User: My target is a helix-turn-helix domain-containing protein from Gammaproteobacteria: MIQYIKLNNTNQIQINDSGKGVYYALIWFWKGRKTKISYGELSDKSGVSDHGIRFWLRALRNIGVIDIDDESHYLSFTLKHIERDNVEFIYSNF

My starting antibody Fv is: VH: EVQLVQSGAEVKKPGESLKISCKGSGYTFTNYLIGWVRQMPGKGLEWMGMINPSNSETRYSPSFQGQVTISADKSITTAYLQWSSLKASDTAMYYCARILNVEGTRHFDPWGQGTLVTVSS VL: DIVMTQTPLSSPVTLGQPASISCRSSQSPKSFYAPLFYSWLQQRPGQPPRLLIYKGSDRASGVPDRFSGSGAGTDFTLKISRVEAEDVGVYYCMQTYQLPYTFGGGTKVEIK

How does it sit?

Expert: Numbering runs sequentially along each chain; H: and L: mark the antibody's heavy and light chains, and unprefixed residues belong to the target. In CDR-L1, L:Phe32, L:Tyr33, L:Leu36 and L:Phe37 surround Tyr24 on a target helix. CDR-H3 hydrogen-bonds to the backbone of Val87 and forms a salt bridge with Lys31, while H:Leu33, H:Met50, H:Asn52 and H:Arg59 gather around Phe94. All structures and outcomes here are predictions, with no measurements behind them.

User: What does L:L36S do?

Expert: It underperforms the start by a wide margin in silico. The leucine rests against Tyr24, whereas the serine variant cannot be placed reliably. A small polar side chain probably leaves that ring poorly covered. The start remains the reference, meaning the best design so far.

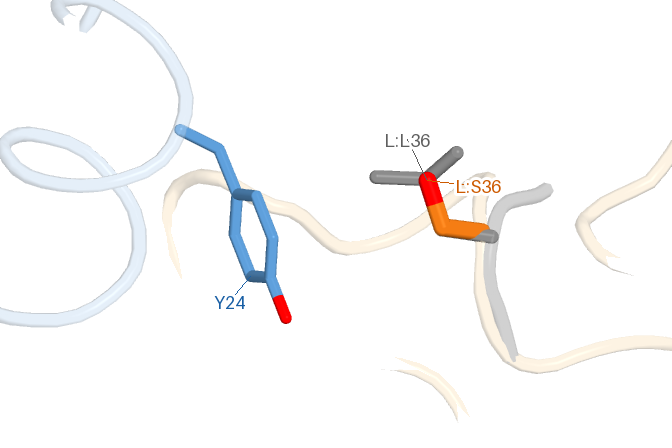
L:L36S is laid onto the earlier pose beside Tyr24, with the old side chain gray, the new one orange and the target's residues blue. In every panel, a dashed line is a polar contact in that particular model; the text counts only contacts that most of the models share.

User: How about H:R59Q/L:Y33W?

Expert: The modelled interaction gets stronger, and this becomes the reference. L:Trp33 trades tyrosine's hydrogen bond to the Asp17 backbone for packing against that residue, while still covering Lys20, Gly21 and Tyr24. H:Gln59 only grazes Tyr91, where arginine bonded to the Tyr91 and Ser92 backbones and touched Phe94. Nearby, L:Phe37 gains Phe89 and H:Thr105 eases off Tyr24. The broader indole may suit the helix surface, but neither replacement is tested alone.

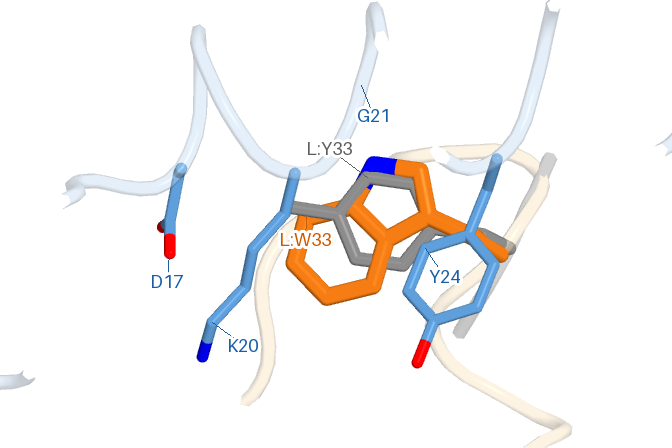
L:Y33W is shown with Asp17, Lys20, Gly21 and Tyr24.

User: And H:R106N/L:F32D?

Expert: The calculation strongly disfavors the pair. In the reference, L:Phe32 lies against Tyr24, Ala25 and Lys45, while H:Arg106 skims Glu88, Phe89 and Ile90. The variant has no dependable pose. Burying a carboxylate where a ring sat could be costly, though either replacement may contribute.

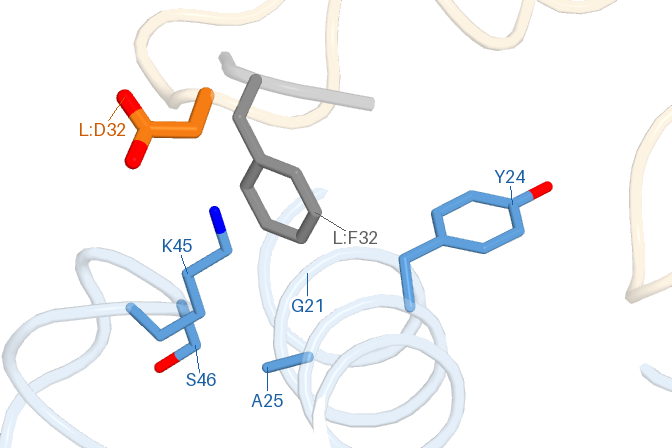
L:F32D is shown with Gly21, Tyr24, Ala25, Lys45 and Ser46.

User: What happens with H:G104D/H:T105L?

Expert: This is expected to reduce affinity sharply. H:Gly104 makes a backbone-to-backbone hydrogen bond with Val87, and H:Thr105 just brushes Tyr24; the new contacts are uncertain. Such a close approach to a strand may need glycine's small size and flexibility, but this trial doesn't isolate it.

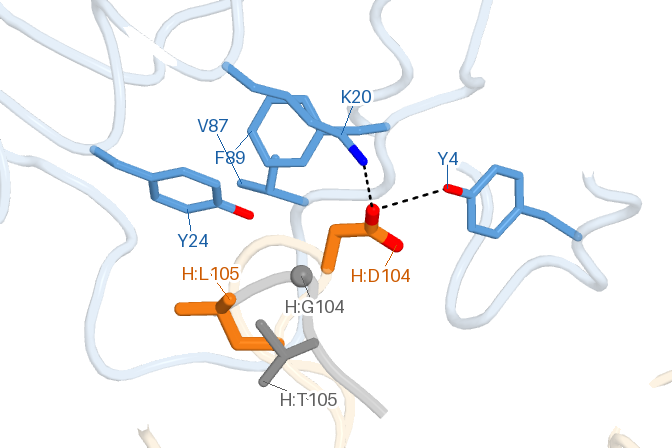
H:G104D/H:T105L appears with Tyr4, Lys20, Tyr24, Val87 and Phe89.

User: What about H:T105V/L:W33M?

Expert: The modelled interaction gets much weaker, and no trustworthy pose emerges. Flexible methionine probably cannot reproduce tryptophan's flat cover over Asp17, Lys20, Gly21 and Tyr24. Valine also removes threonine's hydroxyl near Tyr24, so the cause stays ambiguous.

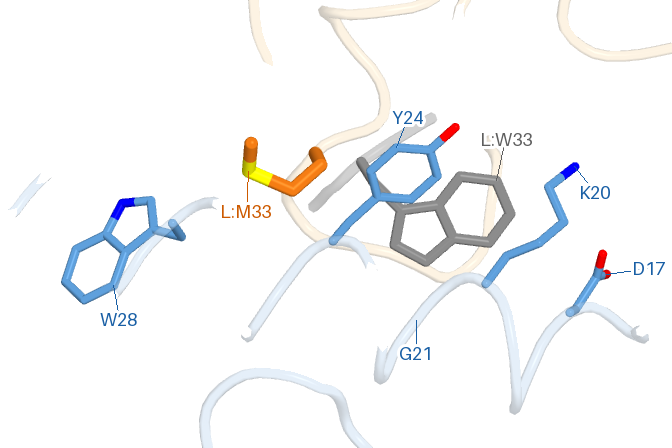
L:W33M appears with Asp17, Lys20, Gly21, Tyr24 and Trp28.

User: How does L:F32H fare?

Expert: It greatly underperforms the reference in silico. Phenylalanine contacts Tyr24, Ala25 and Lys45, while histidine's placement is unresolved. Its ring is smaller and more polar, suggesting that this site needs hydrophobic area beyond mere aromaticity.

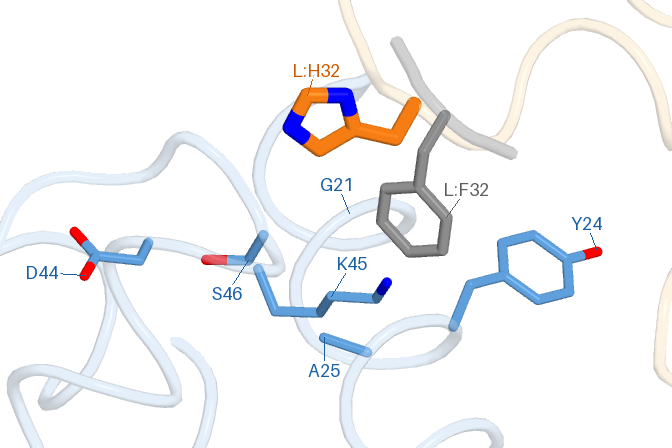
L:F32H is drawn with Gly21, Tyr24, Ala25, Asp44, Lys45 and Ser46.

User: And H:T105F?

Expert: It is heavily disfavored by the calculation. Threonine hardly reaches Tyr24, and with phenylalanine the complex cannot be modelled confidently. That slight contact doesn't explain the result, though a bulky ring might crowd the interface or distort CDR-H3.

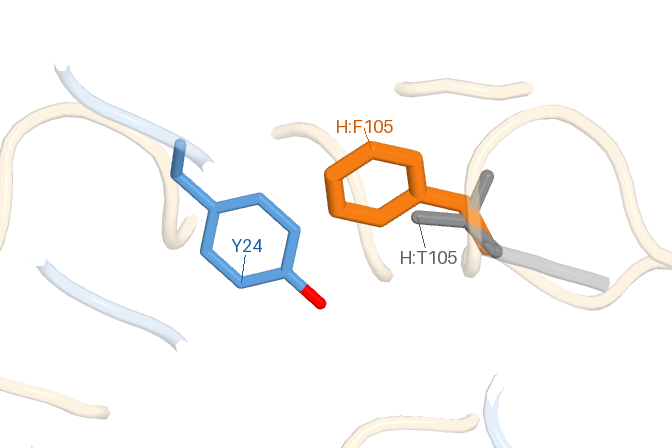
H:T105F is drawn beside Tyr24.

User: What does L:F32W do?

Expert: It is expected to enhance affinity and joins the reference. Tryptophan keeps Tyr24 and Lys45, exchanges Ala25 for Trp28, and hydrogen-bonds to the Lys45 backbone. Its larger surface and ring NH, a donor that phenylalanine lacks, plausibly explain the gain. Elsewhere, H:Glu57 meets Asn93, and H:Glu103 loses a backbone hydrogen bond to Asp85.

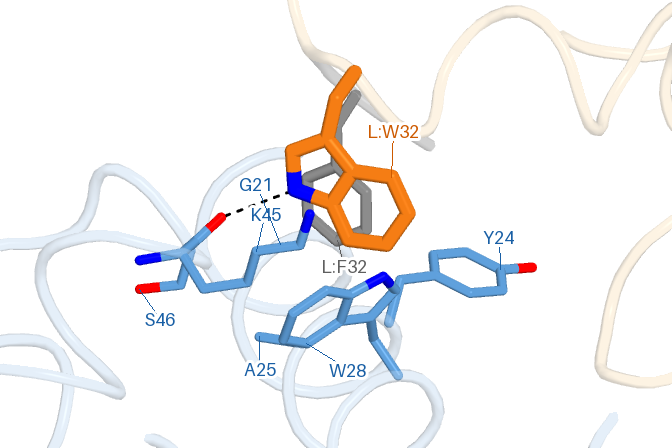
L:F32W is shown with Gly21, Tyr24, Ala25, Trp28, Lys45 and Ser46.

User: How about H:L33F?

Expert: The modelled interaction becomes far weaker. Leucine sits against Phe94, but phenylalanine merely grazes Glu88. H:Met50 and H:Asn52 also lose Phe94, and H:Glu57 loses Asn93, so the larger ring seems to disrupt the whole pocket. A new salt bridge from H:Arg106 to Glu88 and contact between L:Gln98 and Tyr91 don't compensate.

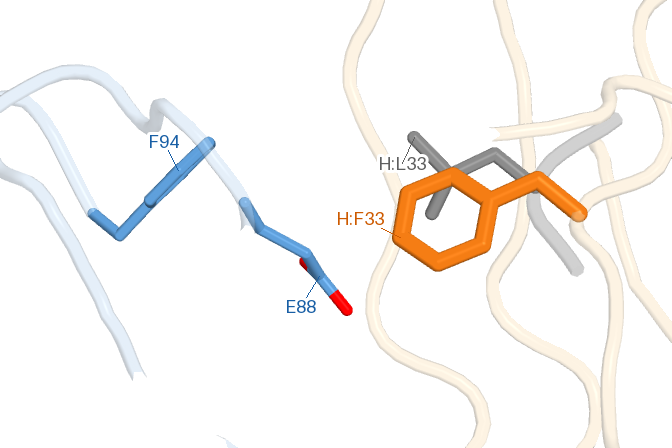
H:L33F appears with Glu88 and Phe94.

User: What comes of L:L36V/L:F37H?

Expert: This pair underperforms severely in silico. Both original residues press against Tyr24, and L:Phe37 also reaches Phe89; the variant gives no reliable arrangement. Shortening one side chain and making the other polar probably erodes this hydrophobic patch, in unknown shares.

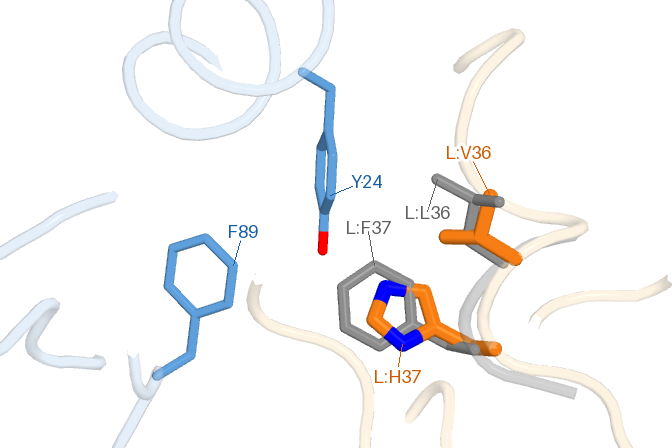
L:L36V/L:F37H is drawn with Tyr24 and Phe89.

User: And H:N101D/L:L99W?

Expert: A large reduction in affinity is expected. H:Asn101 bonds to the Val87 backbone and rests against Glu88, whereas aspartate only skims Glu88 and Phe89. It lacks the amide donor and may be repelled by Glu88. Meanwhile, L:Trp99 keeps Met1 but loses leucine's packing and backbone hydrogen bond with Tyr91. Either loss could matter.

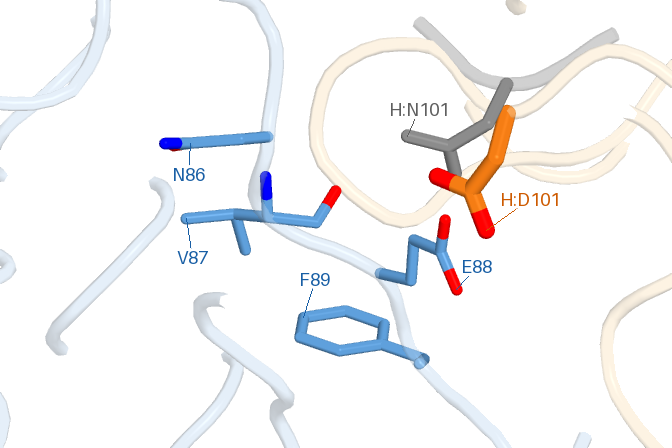
H:N101D is shown with Asn86, Val87, Glu88 and Phe89.

User: What about H:L33V/H:E57Q?

Expert: The calculation favors it, and both replacements enter the reference. H:Val33 retains Phe94, and H:Gln57 contacts that ring where glutamate touched Asn93. H:Asn55 gains a hydrogen bond to the Asn93 backbone, and H:Glu103 regains Ile82 and its bond to Asp85. However, L:Tyr97 loses its backbone bond to Tyr91, and L:Leu99 leaves Met1. A compact hydrophobe and a neutral rim may together accommodate Phe94 better.

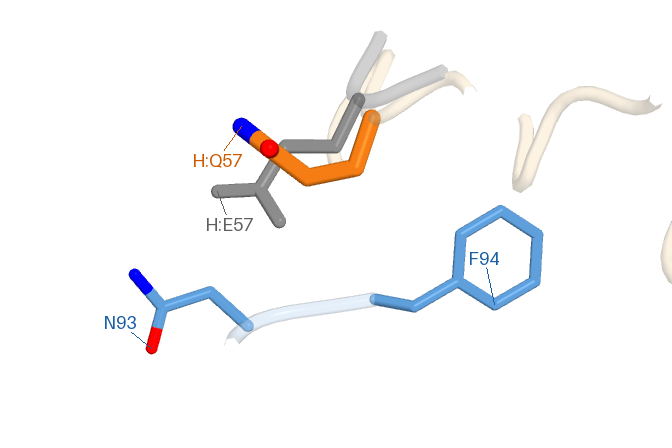
H:E57Q appears with Asn93 and Phe94.

User: How does H:M50V/H:V102I compare?

Expert: It markedly underperforms in silico. H:Val50 still touches Phe94, while H:Ile102 loses valine's faint contact with Asp85. The reference's hydrogen bonds from H:Asn55 and H:Gln59 to the Asn93 and Tyr91 backbones disappear. Methionine's reach may help position that target segment, though the CDR-H3 replacement could also be responsible.

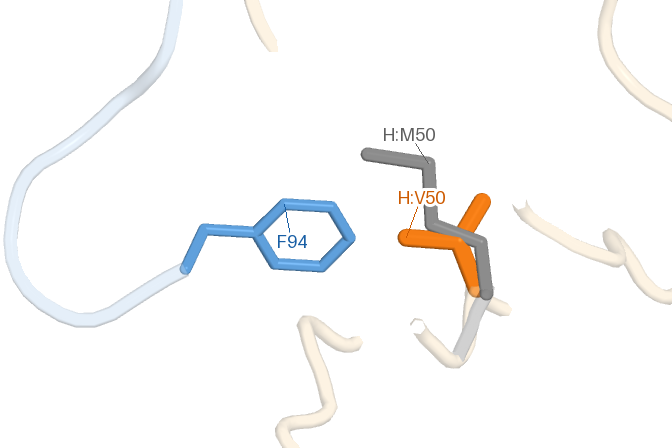
H:M50V is drawn beside Phe94.

User: What does H:R106F do?

Expert: The modelled interaction weakens greatly. Arginine lightly touches Glu88, Phe89, Ile90 and Phe94, while phenylalanine holds no persistent contact. These contacts explain little, but positive charge near Glu88 or support for the loop's shape may matter.

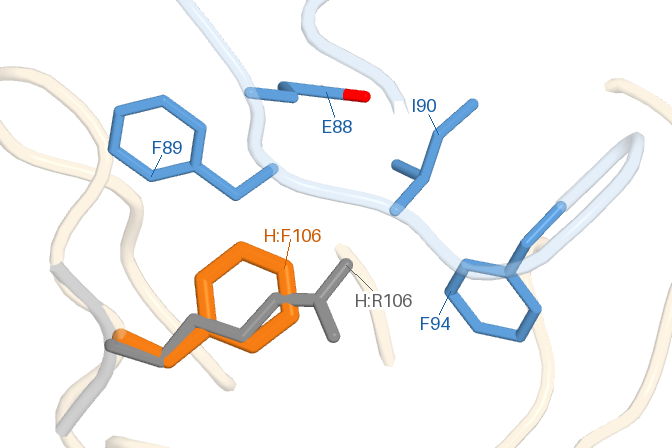
H:R106F is shown with Glu88, Phe89, Ile90 and Phe94.

User: And L:P29I/L:W32F?

Expert: It is strongly disfavored by the calculation. Isoleucine loses proline's contact with Asp17, and L:Phe32 returns to Ala25, giving up Trp28 and the Lys45 hydrogen bond. The H:Asn55 and H:Gln59 bonds also go, as does H:Glu103's contact with Ile82. This fits the earlier preference for tryptophan, and losing proline's rigidity may add to the cost.

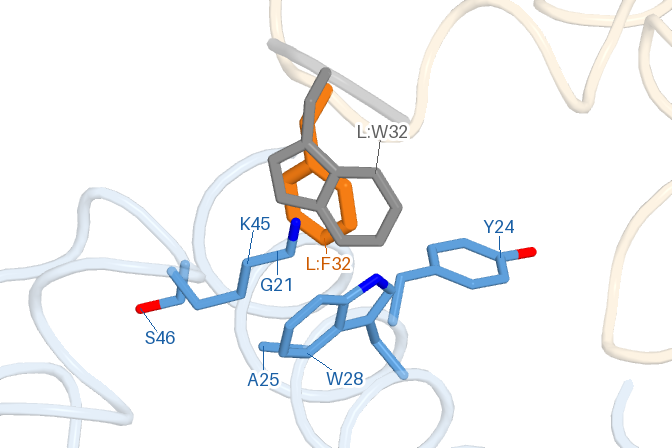
L:W32F appears with Gly21, Tyr24, Ala25, Trp28, Lys45 and Ser46.

User: Which design is best overall?

Expert: The one carrying H:L33V/H:E57Q/H:R59Q/L:F32W/L:Y33W, which far outperforms the start in silico and has a confidently predicted interface: VH: EVQLVQSGAEVKKPGESLKISCKGSGYTFTNYVIGWVRQMPGKGLEWMGMINPSNSQTQYSPSFQGQVTISADKSITTAYLQWSSLKASDTAMYYCARILNVEGTRHFDPWGQGTLVTVSS VL: DIVMTQTPLSSPVTLGQPASISCRSSQSPKSWWAPLFYSWLQQRPGQPPRLLIYKGSDRASGVPDRFSGSGAGTDFTLKISRVEAEDVGVYYCMQTYQLPYTFGGGTKVEIK

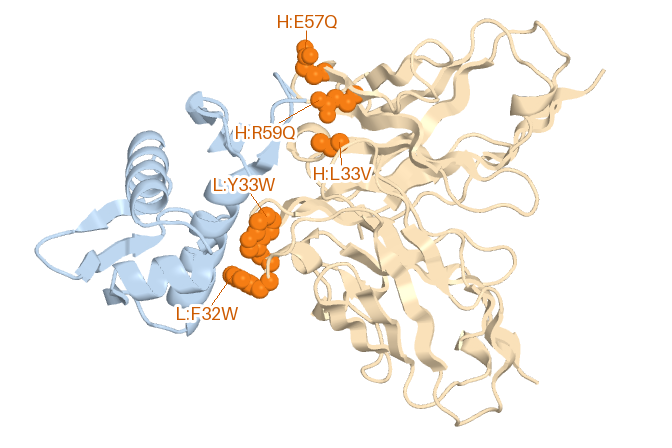
The whole complex shows the target in pale blue and the binder in pale orange, with side chains that differ from the start as orange spheres.

User: What does this target want from a binder?

Expert: The predictions favor broad hydrophobic cover around Tyr24, from L:Trp32, L:Trp33, L:Leu36 and L:Phe37. Around Phe94, they favor compact H:Val33 with H:Met50 and neutral amides at H:Asn52, H:Asn55, H:Gln57 and H:Gln59. The preferred design also keeps H:Asn101 and H:Gly104 bonded to Val87, H:Glu103 paired with Lys31, and L:Leu99 against Tyr91.

They argue against small or polar replacements around Tyr24, and against phenylalanine in place of H:Val33, H:Thr105 or H:Arg106. Aspartate beside the Val87 strand also looks unfavorable, although that evidence comes only from paired replacements.